The target is a chagasin family peptidase inhibitor (family I42) from Nocardioides. The site in question is a patch of beta strands and neighboring loops, offering a mix of hydrophobic side chains, polar groups and exposed backbone.

Target sequence: MSSTRPRVHVVEDPAAGQVVELSAGSQLELRFRRRFSGGTWQVSGRPGHLVPLVEDSHEITFLVFSGPGEGHEAPLRLVRRRDTQGDPYEVRELRVVCAG

Starting design, a 90-residue helical minibinder: HNHFEKLVEKHVEKVFDGSKRARELMAQFDEAAKNKDYDRIDETYKDLKAESDRLAEQVAKDNPGISLKEAKAKQQEYLVEQMAKIAAAN

Here is the predicted structure of the unmutated complex.
């Protein structure tokens, strides 16, 4: 076994304004509940310290880097659309804080 | 984990570690991470992803029991492990 194991932090149905604190080198996995059908979530605005690894119909995964400084992180902006060309009908912003 | 999967994983590591292109890109990625140059991190990751996919084509050719899709997934997994080490170090 290698000395480093990937840390995956799972957030189910991220809340608007949610603050997530992670260490650098962690993965952030967003999962979206399917009970209320209609539309898919997409990344509309991505802070630089999050590198997208997977963007699927109900799962979005990032590798997390150290951010630009405490309190200066751009929000992770998620939008929900019924089709890829439509206007979003729901928006959520999260703050991903990486102290390390 | 079965023996075949472990052989493929070692082959994935070998082709990545032996790629001059991957080595050069990882050095650029490391420098970008050190400087918190997020635009360059993003650009370099895109190039690394493309190289990873190219290397996976070779892995799939050399291991007929694995599909190209599976090879790309395993190659991507190794790439992410290397990037995570750099991210954790900075």
């Amino acid at each position: 076994m290698s000395s480093t194991r990937p840390r995956v932090h799972v957030v189910e149905d991220p809340a608007a304004g949610q603050v997530v604190e992670l260490s650098a080198g962690s993965q952030l996995e967003l999962r979206f509940r399917r009970r209320f059908s209609g539309g898919t979530w997409q990344v509309s605005g991505r802070p630089g310290h999050l590198v997208p690894l997977v963007e699927d119909s109900h799962e979005i995964t990032f590798l997390v880097f150290s951010g630009p400084g405490e309190g200066h992180e751009a929000p992770l902006r998620l939008v929900r659309r019924r089709d890829t060309q439509g206007d979003p009908y729901e928006v959520r912003e999260l703050r991903v804080v990486c102290a390390g | 984990h079965n023996h075949f999967e472990k052989l493929v994983e070692k082959h994935v590591e070998k082709v990545f570690d032996g790629s001059k292109r991957a080595r050069e890109l990882m050095a650029q990625f490391d420098e970008a991470a050190k400087n918190k140059d997020y635009d360059r991190i993003d650009e370099t990751y895109k190039d690394l992803k493309a190289e990873s996919d190219r290397l996976a084509e070779q892995v799939a050719k050399d291991n007929p029991g694995i599909s190209l899709k599976e090879a790309k997934a395993k190659q991507q997994e190794y790439l992410v492990e290397q990037m995570a080490k750099i991210a954790a170090a900075n």

All structures and outcomes here came from comparing computed predictions, and none was measured.

In the starting model, the binder's Phe29 and Ala33 (helix 2), Ile41 (helix 3) and Ala87 (helix 4) surrounded the target's Phe65. Helix 3 also set Tyr38 against the target's loops, paired Asp42 with target Arg46 in a salt bridge, and laid Tyr45 across target Val51 and Leu53. From helix 4, Val80, Met83 and Ala84 rested on the target's strands. A script chose the mutations, building each mutant on the best design so far.

The predicted affinity conferred by Y38E + Y45L trailed that of the starting design. Binder Tyr38 had rested against target Gly48 and His49 and hydrogen-bonded to the backbone of Ser66, whereas glutamate kept only the Gly48 contact. Leucine at 45 just grazed target Val51 and Pro52, and binder Ile41 came away from target Phe65. The smaller side chains probably covered the surface less well, though either could have been responsible.

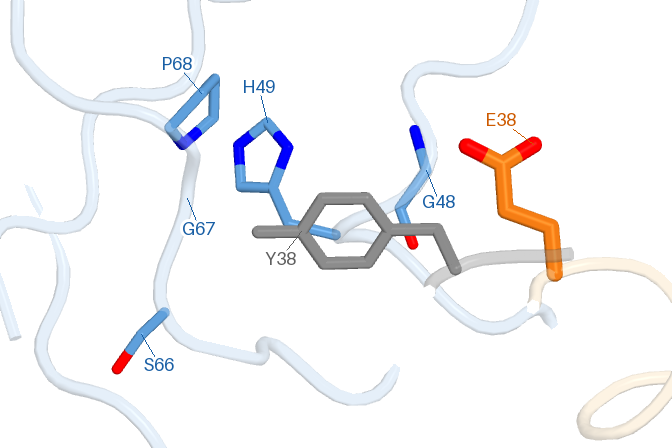
Y38E beside target Gly48, His49 and Ser66, with the old side chain in gray, the new one in orange and target residues in blue. Each close-up shows one of several predicted models, with close polar atoms joined by dashes; some don't hold up in repeat predictions, and the text doesn't count them.

As a result of A84F, much of the predicted affinity was lost. Ala84, on the binder's helix 4, had sat against target Gly25, and with phenylalanine there the binder could not be placed reliably. Since glycine lets a neighbor come right up to the backbone, there may have been no room for a large ring.

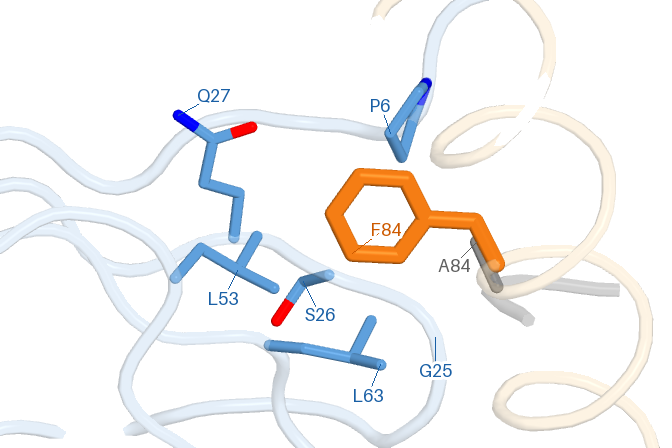
A84F with target Gly25, Gln27 and Leu63.

I41D + A88P fell into a far lower class of predicted affinity. Binder Ile41 had leaned on target Phe65, while Ala88 had only brushed target Ala24 and Gly25. The mutant gave no trustworthy model of the complex. Burying a charge beside an aromatic ring is costly, and proline tends to disrupt helices, so both mutations were plausible causes.

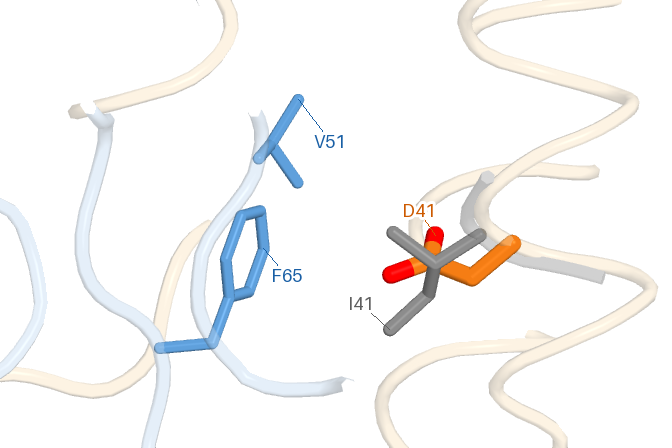
I41D, overlaid on the earlier design's pose, with target Val51 and Phe65.

Once A87V was in the sequence, affinity was expected to be lower. Near the end of the binder's helix 4, alanine had touched target Phe65, and valine reached Ala24 and Gly25 as well. The wider contact brought no benefit, perhaps because the extra bulk kept the helix from settling comfortably against the target.

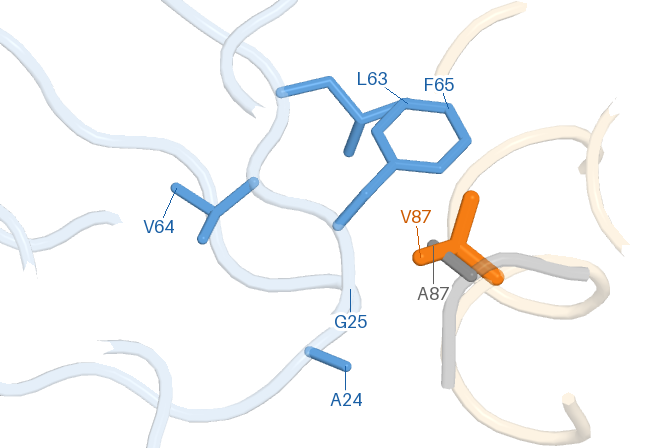
A87V among target Ala24, Gly25 and Phe65.

The modelled affinity of A33G + Y45G + A84S fell far short of the starting design's. These binder positions had touched target Phe65, the Val51 and Leu53 patch, and Gly25, respectively, and the mutant's placement was uncertain. The glycines removed packing surface and may have loosened their helices, while serine put a polar group into a close contact. Their separate effects could not be untangled.

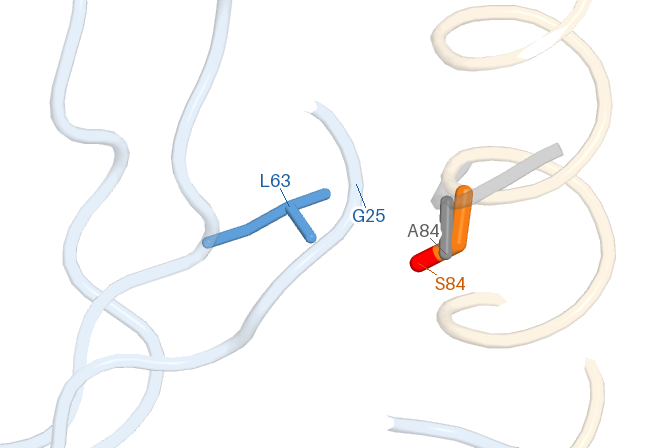
A84S, superimposed on the earlier design's pose, with target Gly25 and Leu63.

Y45Q + M83R resulted in a large loss of predicted affinity. Binder Tyr45 had covered target Val51 and Leu53, and binder Met83 had met target Leu63. No dependable bound arrangement emerged after the swap. Glutamine and arginine were probably poor partners for these greasy strand residues, which offer little to replace the water that polar groups shed on burial.

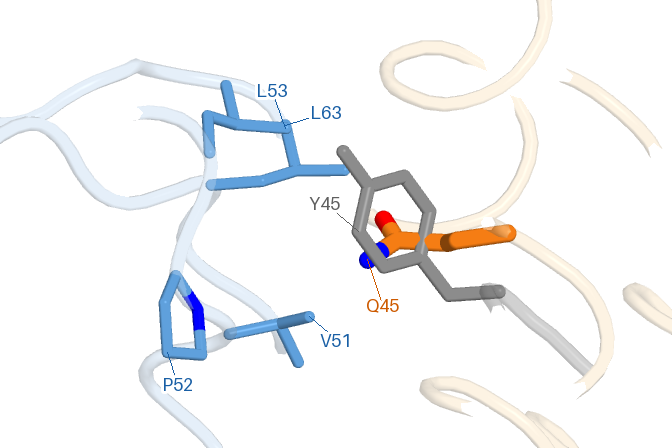
Y45Q with target Val51, Pro52 and Leu53.

For K36M + Y38R + A87I, predicted affinity was compromised. In a binder loop, Lys36 had skimmed target Ser66 and Gly67, and methionine skimmed only Ser66. Arginine at 38 gave up the tyrosine's contacts with target His49 and Ser66 and hydrogen-bonded to the backbone of target Arg46, bringing like charges close together. Isoleucine at 87 spread onto target Ala24, Gly25 and Leu63, and binder Gln76 gained a hydrogen bond to the backbone of target Leu53. Repulsion, crowding or the missing tyrosine may have outweighed these additions.

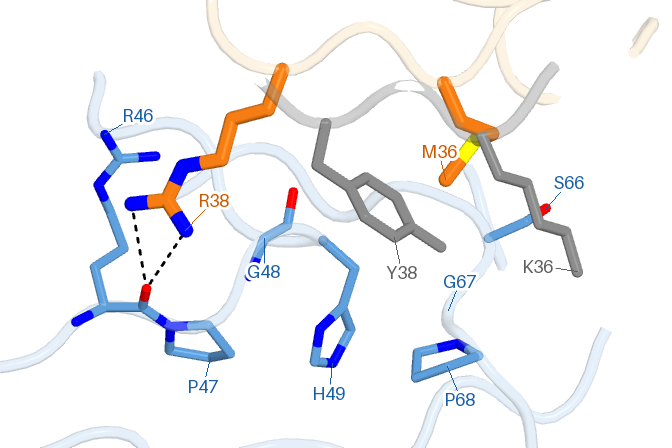
Y38R + K36M with target Arg46, Gly48, Ser66 and Gly67.

With Y38E + Q76Y + N90T in place, computed affinity was lower. Binder Tyr76 met target Val54, where glutamine had only grazed Leu53. At the binder's tail, Thr90 turned a faint contact with target Ser66 into hydrogen bonding and also touched Phe65. But binder Glu38 again kept only target Gly48, and binder Ile41 again lost target Phe65. The repeated pattern cast suspicion on Y38E, although it was never tested alone.

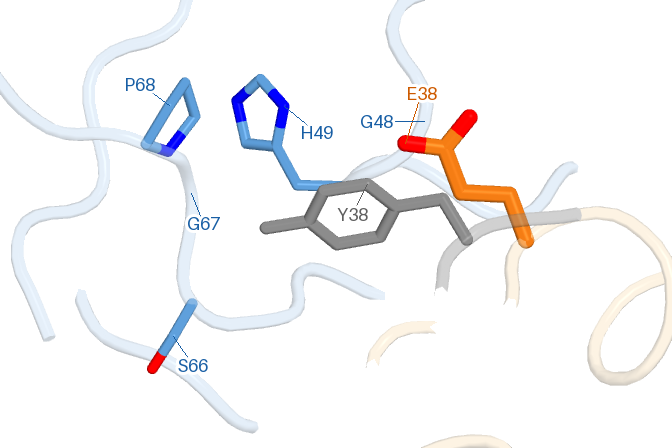
Y38E with target Gly48, His49, Ser66 and Gly67.

The predicted affinity conferred by D47A + A50K exceeded that of the starting design, making this the best design so far. Neither position, both on the binder's helix 3, held a steady contact with the target before or after, so the contacts did not explain the gain. An effect on helix stability or charge balance was possible.

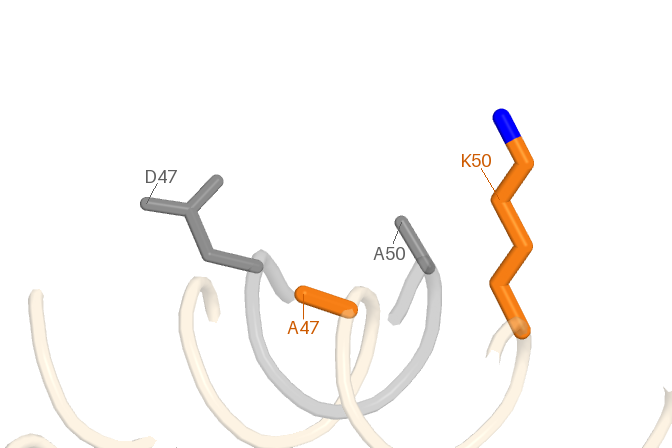
D47A + A50K, with no target residue near enough to be drawn.

As a result of A87M, modelled affinity dropped steeply. In the best design so far, binder Ala87 nestled against target Leu63 and Phe65, but with methionine the binder had no well-defined position. Together with the valine result, this suggested that small size mattered more here than added hydrophobic surface.

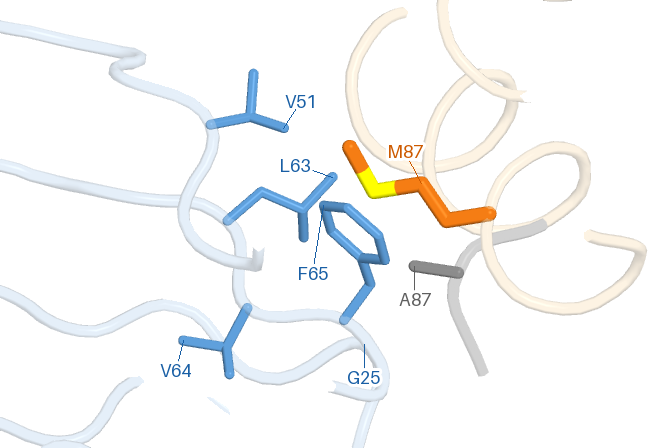
A87M with target Gly25, Leu63 and Phe65.

Predicted affinity improved with K46D, and the mutation was carried forward. Neither lysine nor aspartate at this helix 3 position touched the target consistently, but the interface shifted nearby. Binder Tyr38 gained a hydrogen bond to the backbone of target Gly67, and binder Tyr45 bonded to the backbone of target Pro52 while leaving Leu53. Binder Ala84 lost its contact with target Gly25. The charge reversal may have acted indirectly, by favoring a slightly different seating of the helix.

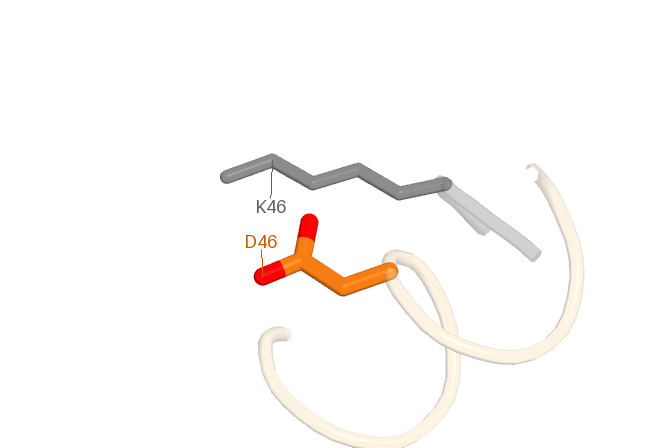
K46D, with no target residue close enough to appear.

Once A33F + Y45N + A88S was introduced, expected affinity was far lower. Binder Phe33 reached target Val51 as well as Phe65, Asn45 kept the tyrosine's partners, and Ser88 remained as marginal as the alanine. The losses appeared elsewhere: binder Lys36 lost its hydrogen bond to the backbone of target Gly67, and binder Tyr38 let go of target His49 and Ser66. Added bulk at 33 could have displaced these neighbors, though that mutation was not isolated.

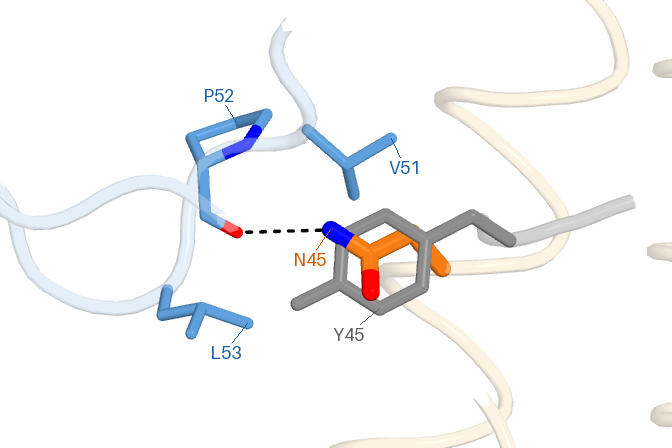
Y45N beside target Val51, Pro52 and Leu53.

The computed affinity of F29Y + A33M + Y38K lagged far behind that of the best design so far. Binder Phe29 and Ala33 had flanked target Phe65, while binder Tyr38 had engaged target Gly48, His49, Ser66 and Gly67. The mutant complex was too uncertain to read contacts from. Larger side chains may have crowded target Phe65, and lysine lacks the flat ring that had lain against the loops.

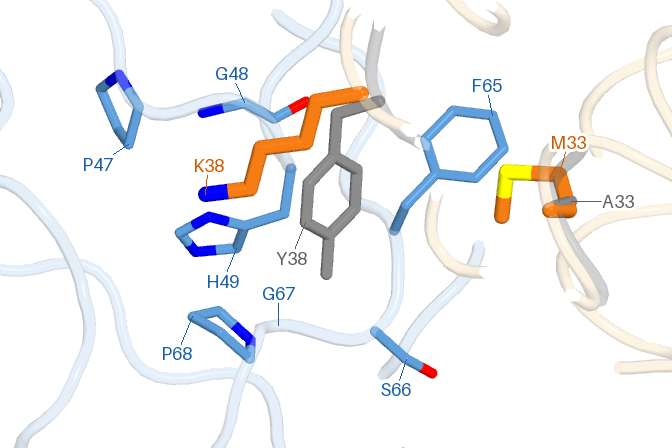
Y38K + A33M, overlaid on the earlier design's pose, with target Gly48, His49, Phe65 and Ser66.

H11N + F29L + Q76F brought a gain in predicted affinity, and all three mutations were kept. Binder Gln76 had no steady partner by this stage, whereas phenylalanine settled against target Leu53. Binder Leu29 preserved the contact with target Phe65, position 11 on helix 1 stayed out of the interface, and binder Ala84 regained target Gly25. The new hydrophobic contact at 76 was an appealing explanation, but the credit belonged to the set.

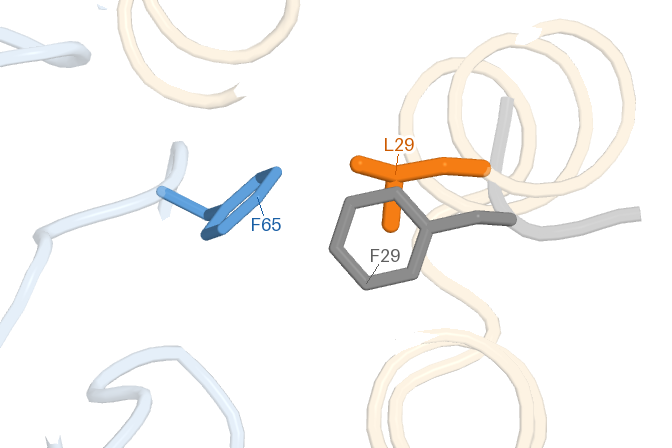
F29L next to target Phe65.

Predicted affinity was essentially unaltered by A84V, so alanine stayed. Valine touched target Pro6 instead of Gly25, and binder Ala87 picked up target Leu63. Position 84 apparently had room for a modest increase in size, even though phenylalanine had fared badly in the starting design.

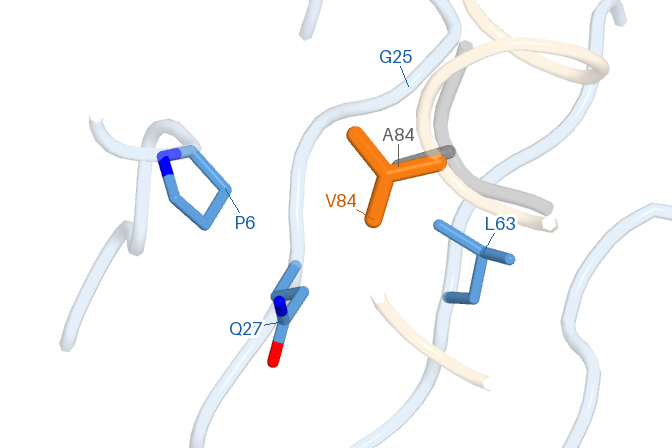
A84V with target Pro6, Gly25 and Leu63.

With I41L + F76L + V80L in the sequence, affinity was predicted to be lower. Binder Leu41 touched target Val51 in addition to Phe65, and Leu80 kept the valine's contact with target Leu53. However, binder Leu76 no longer reached that residue, and binder Leu29 lost target Phe65. All three swaps stayed hydrophobic, which suggested that shape and reach mattered too.

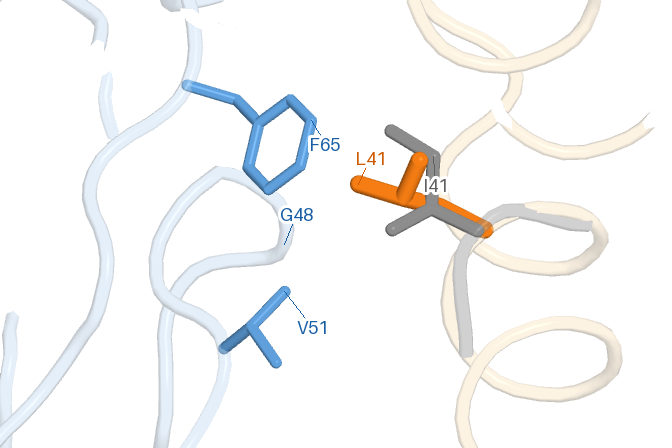
I41L with target Gly48, Val51 and Phe65.

The modelled affinity conferred by Y38V + F76M + E81K trailed that of the best design so far by a wide margin. Binder Tyr38 had spanned target Gly48, His49, Gly67 and Pro68 and hydrogen-bonded to the loop backbone, but valine retained only Gly48. Binder Lys36 also lost its hydrogen bond to target Gly67. Methionine at 76 came off target Leu53, although binder Tyr45 returned to it, and position 81 had no lasting contact either way. A looser hold on the loops probably contributed.

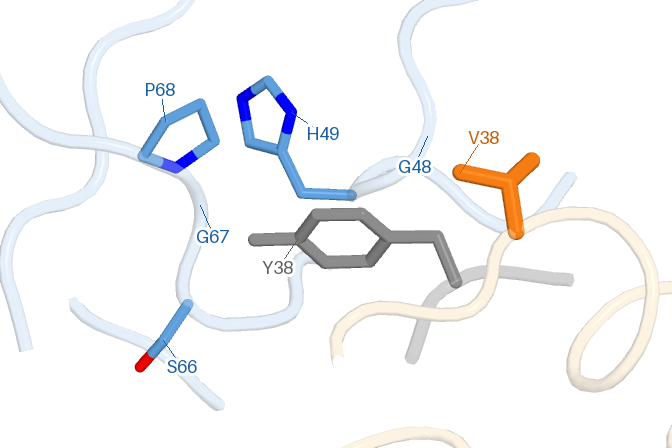
Y38V with target Gly48, His49, Gly67 and Pro68.

As a result of K36L, predicted affinity was neither clearly gained nor lost, and lysine was retained. Binder Lys36 had lain against target Gly67 and hydrogen-bonded to its backbone, while leucine rested on Ser66 instead. That bond seemed dispensable, or else the new contact made up for it.

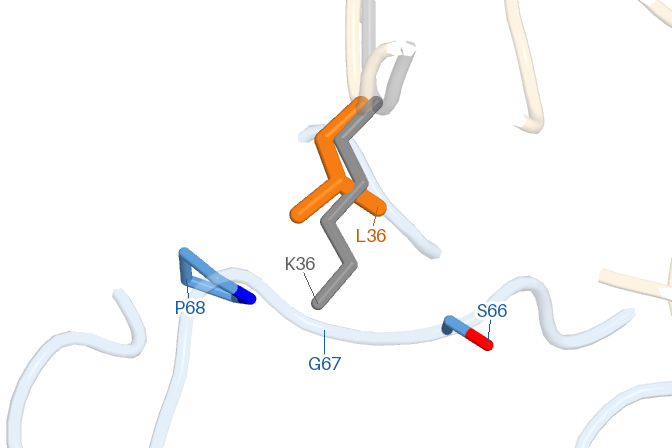
K36L beside target Ser66, Gly67 and Pro68.

The best design overall carried H11N + F29L + K46D + D47A + A50K + Q76F. It was predicted to bind far better than the starting design, and its interface was modelled with confidence.

Final sequence: HNHFEKLVEKNVEKVFDGSKRARELMAQLDEAAKNKDYDRIDETYDALKKESDRLAEQVAKDNPGISLKEAKAKQFEYLVEQMAKIAAAN

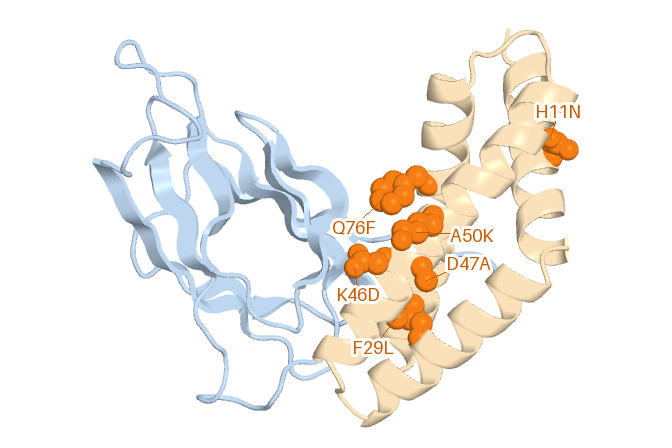
The whole final complex, with the target in pale blue, the binder in pale orange and the side chains that differ from the start as orange spheres.

For this target, the predictions favored a snug hydrophobic cradle around its Phe65, made from binder Leu29, Ala33, Ile41 and Ala87. Alanine was preferred at 87, where every mutant with a larger residue fared worse. Along the strands, they favored nonpolar cover, with binder Phe76 and Val80 on target Leu53, binder Met83 on target Leu63, and a compact alanine or valine at 84.

They also favored tyrosines that could both pack and hydrogen-bond to backbone: binder Tyr38 at the target's Gly48 and Ser66 loops, and binder Tyr45 at target Val51 and Pro52. Every mutant replacing either did worse, though always alongside other mutations. The salt bridge from binder Asp42 to target Arg46 remained in the final model but was never tested. Outside the contact surface, the predictions preferred aspartate at binder position 46 and the pairing of Ala47 with Lys50. They argued against bulk at 87 or a large ring at 84 and, less directly, against charges facing the hydrophobic patch, bulk at 33, and glycine or proline in the contacting helices.